Engineer: The target is ribosome-binding factor A from the Parcubacteria group: MTTRQEKVGNLIKELAAYYIETQTNRTALITVTHATVSKDLKNATIYITVLPEDKEQAVLDFVKRKRADMRNYLKKKMDTKIIPFIDLEIDLGEKNRQLIDRLSKEI

The starting binder is a nanobody: EVQLVESGGGLVQTGGSLRLSCTASGSTDIRAPAGWYRQVPGTQYELVAGIGSFGFINYEDSVKGRFTISRDNAKNTLYLQMNSLKPEDTGMYYCAGVDHSGYGYSWGQGTQVTVSS

The two are predicted to dock like this:
């Protein structure tokens, strides 16, 4: 983790994980797995996993409604000149990994 | 390897108490987001209590005030203290924790909780 882009991404991951945990009661476990940041540092995507899977879309919709508030939280916590605009997505790589592991154990 | 071992279930009368334990070993970690799920026969799994990496706790509405989730990071153990138990709390209880080798969540085998009237 040697680039400014990578360092900003890791900071956003940590801050977003904290922010999401402070939000109201949830019916699912939510993990922030990583964050990506554009080279110009203007945009970031936060990736999450959700357990159970049938709550996935509801959780995603909830956290997406909080994007502006999350960005304001980042403004308060980051000492960077640029604060990226935030979006969130389900981590499909992590989701596929979990499914594969479950199937492997059943075989 | 995913190894989560639940214990502490059993038969108890309405109004009684049980304490569930879940010990994680190998690559499984309860210091990240972790929680207790239950399945009442004929229903879907539901999150009963969850605890995040920063210690923030969520409870299902029906168990608030009666159940307390906690963890002991040194022992890699998750607990669920269940007080004022009701027949509708009957079910199979599972703990879930992060599996670092698989980059996801893993479940234990479950422990049965049965609350008689």
């Amino acid at each position: 983790m040697t680039t400014r882009q990578e360092k900003v991404g890791n900071l956003i991951k940590e801050l977003a994980a904290y922010y999401i945990e402070t939000q109201t009661n949830r019916t699912a476990l939510i993990t922030v797995t990583h964050a990506t940041v554009s080279k110009d540092l203007k945009n970031a995507t936060i990736y999450i996993t959700v357990l159970p899977e049938d709550k996935e879309q509801a959780v995603l919709d909830f956290v997406k409604r909080k994007r502006a508030d999350m960005r304001n939280y980042l403004k308060k916590k980051m000492d960077t000149k640029i604060i990226p605009f935030i979006d969130l997505e389900i981590d499909l790589g992590e989701k596929n990994r979990q499914l594969i592991d479950r199937l492997s154990k059943e075989i | 390897e995913v190894q989560l071992v639940e214990s502490g279930g059993g038969l108890v009368q309405t109004g009684g108490s049980l304490r569930l334990s879940c010990t994680a070993s190998g690559s499984t970690d309860i210091r990240a987001p972790a929680g207790w799920y239950r399945q009442v026969p004929g229903t879907q799994y539901e999150l009963v209590a969850g605890i995040g990496s920063f210690g923030f706790i969520n409870y299902e509405d029906s168990v608030k005030g009666r159940f307390t989730i906690s963890r002991d990071n040194a022992k890699n153990t998750l607990y669920l203290q269940m007080n004022s138990l009701k027949p509708e709390d009957t079910g199979m209880y599972y703990c879930a924790g992060v599996d670092h080798s698989g980059y996801g969540y893993s479940w234990g085998q479950g422990t049965q909780v049965t609350v008689s009237s």

How does it sit?

Analyst: All structures and binding outcomes here are computed, not measured. Numbering runs sequentially along each chain, without an antibody scheme. The binder's Y37, L47, Y105 and W107 cover a patch around the target's strand residues L29 and L51, while P33 and Y105 meet target T31. In CDR2, F54 and F56 lie against the target helix bearing Y18 and E21. This design is the initial reference.

Engineer: Do the binder mutations Y to L at position 103 and Y to R at 105 improve recognition?

Analyst: No, predicted recognition worsens. In CDR3, Y103 rested on target E94, and Y105 covered target L29 and L51 while hydrogen-bonding to T31. Both replacements only graze the target. Arginine probably suits that greasy patch poorly, though either mutation could be responsible.

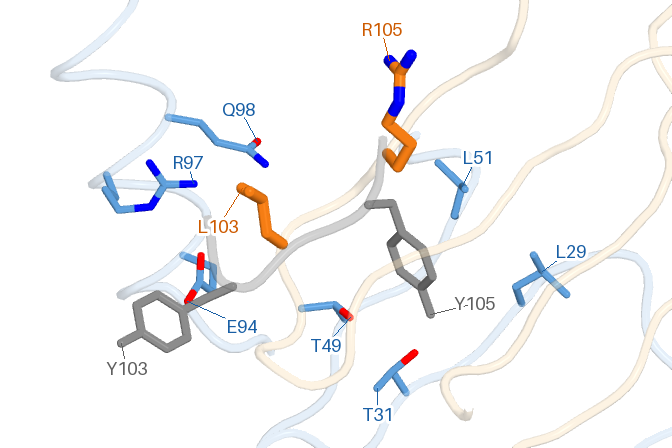
Y to L at 103 and Y to R at 105 near target L29, T31, L51 and E94, with old side chains gray, new ones orange and target residues blue. In every panel, a dashed line is a polar contact in that particular model; only those that persist from model to model count as bonds in the text.

Engineer: Is the variant with G to L at 50 and V to F at 98 a stronger binder?

Analyst: Yes, it is predicted to be stronger and becomes the reference. Both positions offered little contact before. Now L50 in CDR2 meets target R26 and L29, and F98 in CDR3 covers target T31, T33 and T49. The pose shifts, and binder Y103 gains a backbone hydrogen bond to T49. The larger nonpolar groups plausibly fill empty space.

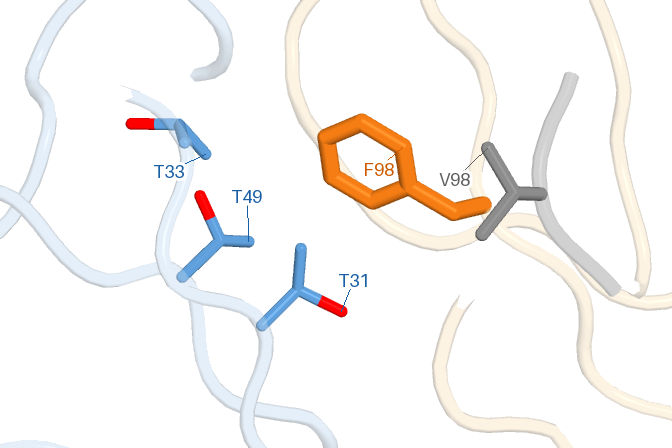
V to F at 98 beside target T31, T33 and T49.

Engineer: Does G to Y at 52 with F to Y at 98 outperform the reference?

Analyst: No, it underperforms badly in the prediction. Y52 reaches target E21, T24 and the A28 backbone, where glycine offered almost nothing. But Y98 loses target T49, as does the Y103 backbone, and binder L47 leaves target A28. The added bulk may disturb the fit.

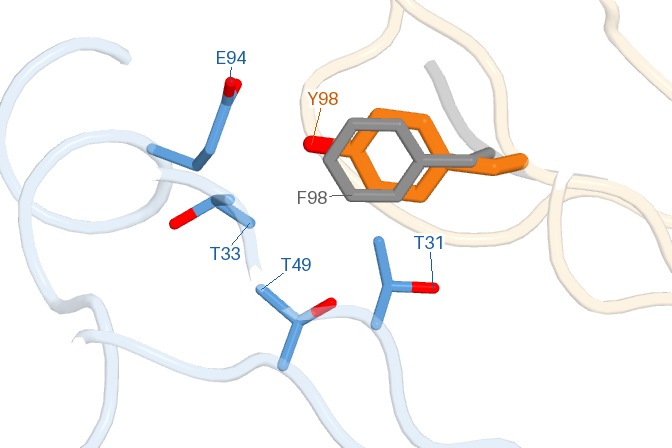
F to Y at 98 near target T31, T33 and T49.

Engineer: Do G to R at 35 and N to L at 58 give the target a stronger partner?

Analyst: No, a much weaker one is predicted, with no reliable pose. G35 in CDR1 lay just off target L29, and N58 skimmed target T24 and R26. There may be no room for arginine at 35.

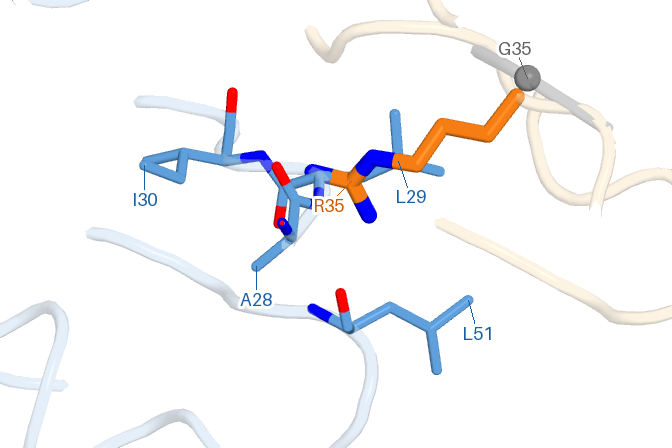
G to R at 35, laid onto the earlier pose, near target A28, L29, I30 and L51.

Engineer: Is recognition improved by G to I at 35 and Y to W at 103?

Analyst: No, predicted recognition falls sharply, and the binder's placement is uncertain. Y103 had supplied a backbone hydrogen bond to target T49. A nonpolar group at 35 fares no better than a charged one, hinting at crowding, but the tryptophan could also matter.

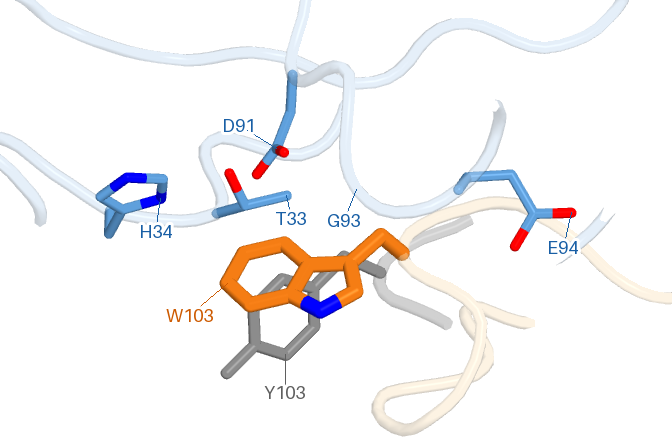
Y to W at 103, laid onto the earlier pose, near target T33, H34, D91 and E94.

Engineer: Does G to R at 102 with Y to R at 103 make a stronger binder?

Analyst: Yes, stronger by prediction, and this is the new reference. R103 trades the backbone bond to target T49 for a salt bridge with D91. Position 102, previously only near target E94, now bonds with it backbone to backbone, and binder Y105 picks up T49. Positive charge seems to suit this acidic stretch.

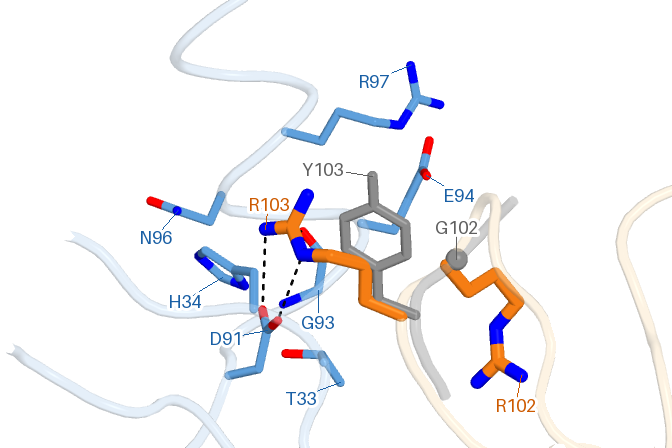
G to R at 102 and Y to R at 103 near target D91, G93 and E94.

Engineer: Do A to V at 34, F to N at 98 and G to H at 104 together outperform the reference?

Analyst: No, the model puts them far behind and finds no dependable pose. A34 and G104 hardly met the target, whereas F98 covered its three threonines. Losing that ring is a plausible cause, though not an isolated one.

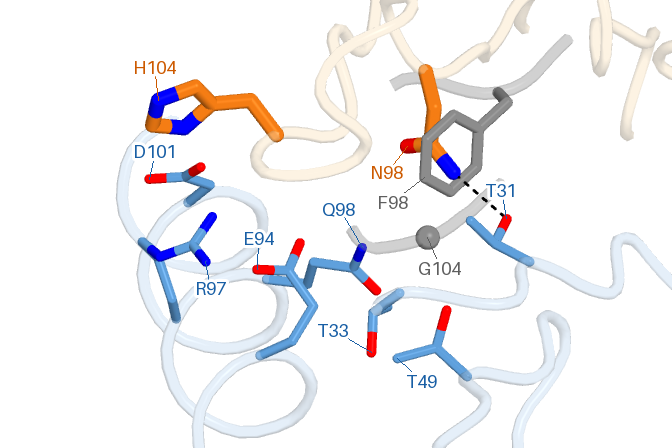
F to N at 98 and G to H at 104 near target T31, T33 and T49.

Engineer: Would A to T at 96, G to P at 104 and Y to A at 105 make a stronger partner?

Analyst: No, a far weaker one is expected, with no trustworthy placement. A96 and G104 were marginal contacts, but Y105 spanned target L29, T31, T49 and L51. Alanine cannot cover that surface, and proline may also distort CDR3.

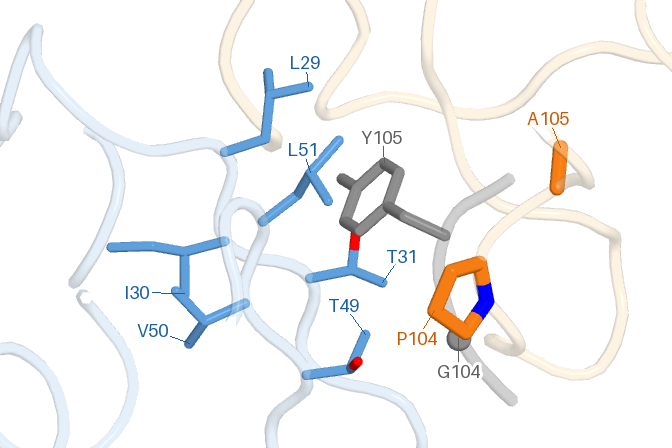
G to P at 104 and Y to A at 105, laid onto the earlier pose, near target L29, T31, T49 and L51.

Engineer: Do F to R at 98 and Y to S at 105 improve recognition?

Analyst: No, predicted recognition is much worse. S105 keeps the hydrogen bond to target T31 but loses the ring's packing. R98 retains only T31 and approaches the target's similarly charged K13. Binder R102 gains a salt bridge with target D101, but nears R97 and loses its E94 bond. Polar contacts apparently cannot replace the two rings.

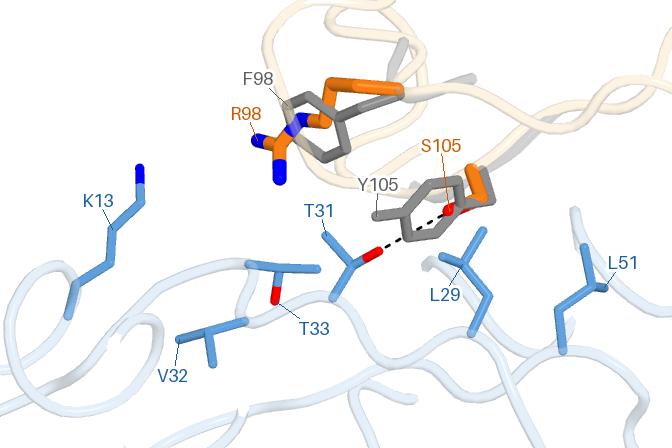
F to R at 98 and Y to S at 105 near target K13, L29 and T31, with the old binder laid onto the new pose.

Engineer: Is the design with G to K at 35, G to N at 55 and S to T at 101 a stronger binder?

Analyst: No, it is predicted to be far weaker, and its pose is unresolved. G55 lay near target E21, and the S101 backbone bonded to target R97. Crowding at 35 is again suspect, without being separable from the other mutations.

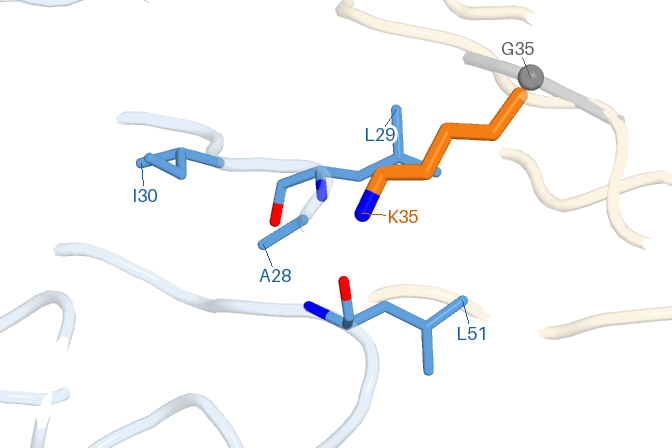
G to K at 35, laid onto the earlier pose, near target A28, L29, I30 and L51.

Engineer: Does F to Q at 98 with R to S at 102 outperform the reference?

Analyst: No, it is computed to fall well short. S102 preserves the backbone bond with target E94. Q98 hydrogen-bonds to target T31 but gives up T33 and T49. Although binder Y105 gains contacts, the missing ring at 98 looks the likelier explanation.

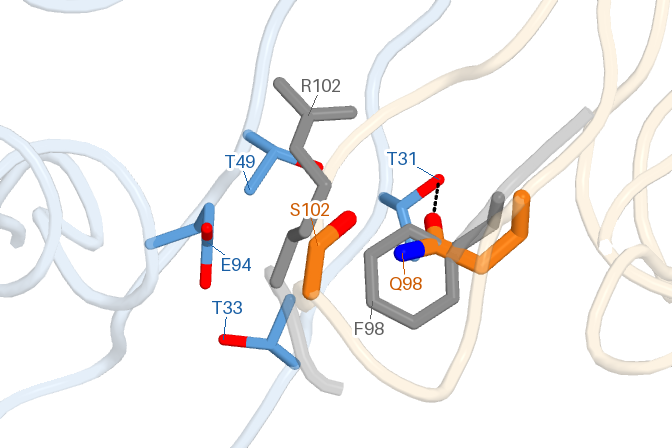
F to Q at 98 and R to S at 102 near target T31, T33, T49 and E94.

Engineer: Do A to Y at 32, F to R at 56 and G to R at 104 give the target a stronger partner?

Analyst: Yes, a stronger predicted partner, which becomes the reference. Y32 rests on target T31, which alanine only brushed. R56 gives up target Y18, keeps E21 and T22, and adds hydrogen bonds to E21, as does the binder's G55 backbone. R104 turns a marginal position into a salt bridge with target E53, despite nearby K95. Both arginines meet acidic residues, but the credit cannot be divided.

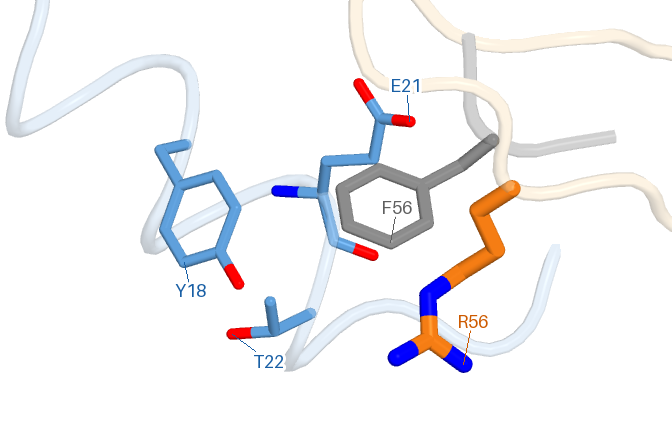
F to R at 56 beside target Y18, E21 and T22.

Engineer: Does recognition improve with R to G at 103 and Y to L at 105?

Analyst: No, it drops steeply in the prediction. G103 loses the salt bridge with target D91. L105 spreads along the target strands but cannot hydrogen-bond to T31, and binder Y37 and L50 slip off target L29. Extra nonpolar contact at 105 seems insufficient compensation.

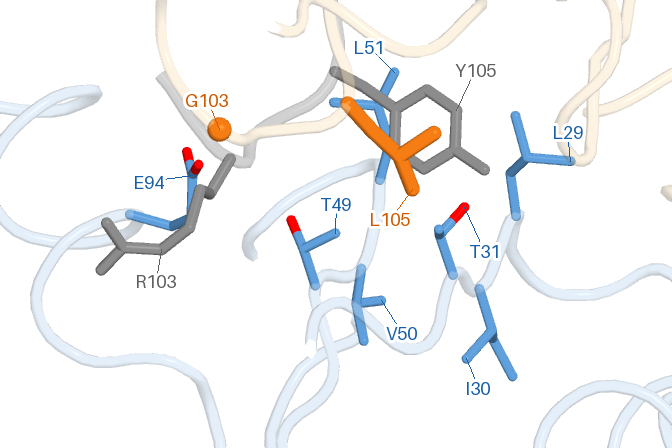
R to G at 103 and Y to L at 105 near target L29, T31, T49 and L51.

Engineer: Do G to Y at 35, R to Y at 103 and R to W at 104 make a stronger binder?

Analyst: No, a much weaker one is predicted, without a credible pose. The aromatics cannot reproduce the salt bridges with target D91 and E53, and tyrosine adds bulk near target L29. Any of these could contribute.

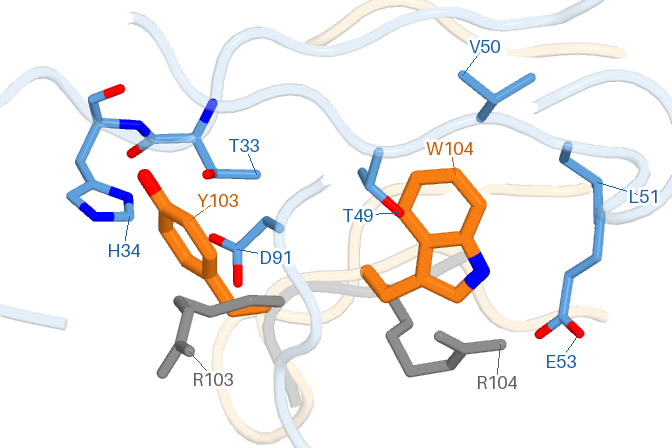
R to Y at 103 and R to W at 104, laid onto the earlier pose, near target E53 and D91.

Engineer: Does F to D at 54 with R to K at 104 outperform the reference?

Analyst: No, its predicted performance is far lower, and no pose is convincing. Lysine keeps the charge that paired with target E53. Aspartate removes the ring lying on target A17, Y18 and E21 and could repel E21, making it the likelier cause.

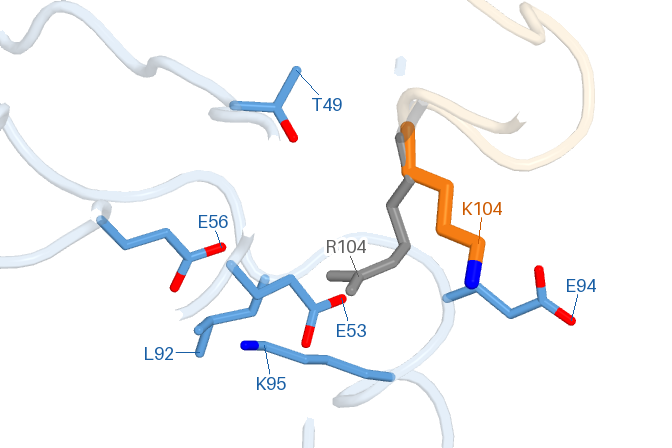
R to K at 104, laid onto the earlier pose, near target E53 and K95.

Engineer: Do N to E at 58 and R to T at 102 offer a stronger partner?

Analyst: No, a roughly equivalent one is predicted, so the reference stays. E58 rests on target R26 as asparagine did. T102 keeps both the packing and the backbone bond with target E94, suggesting that arginine is dispensable there.

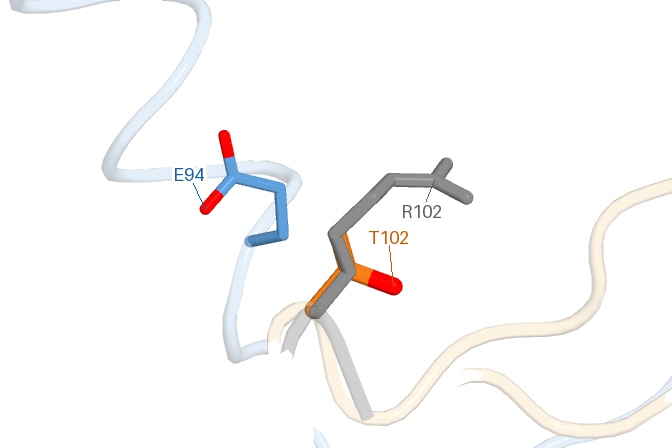
R to T at 102 beside target E94.

Engineer: Which design is best overall?

Analyst: The one carrying Y32, L50, R56, F98, R102, R103 and R104. It has a confidently modelled interface and is predicted to bind far better than the start: EVQLVESGGGLVQTGGSLRLSCTASGSTDIRYPAGWYRQVPGTQYELVALIGSFGRINYEDSVKGRFTISRDNAKNTLYLQMNSLKPEDTGMYYCAGFDHSRRRYSWGQGTQVTVSS

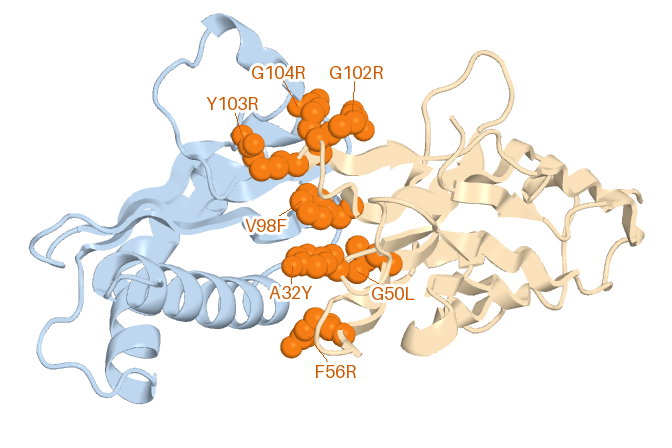
The final complex, with the target pale blue, the binder pale orange and side chains that differ from the start as orange spheres.

Engineer: What does this target want from a binder?

Analyst: The predictions favor a nonpolar, largely aromatic core: binder Y37, L50, F98, Y105 and W107 over target L29, T31, T33, T49 and L51, with the Y105 hydroxyl bonding to T31. Binder F54 covers the target helix. Around that core, they favor arginines at 56, 103 and 104, facing target E21, D91 and E53. Positions 58 and 102 appear more tolerant.

They disfavor enlarging G35, replacing the rings at 54, 98 or 105, and removing the charge at 103. Because mutations always came in groups, each single-position preference remains an inference.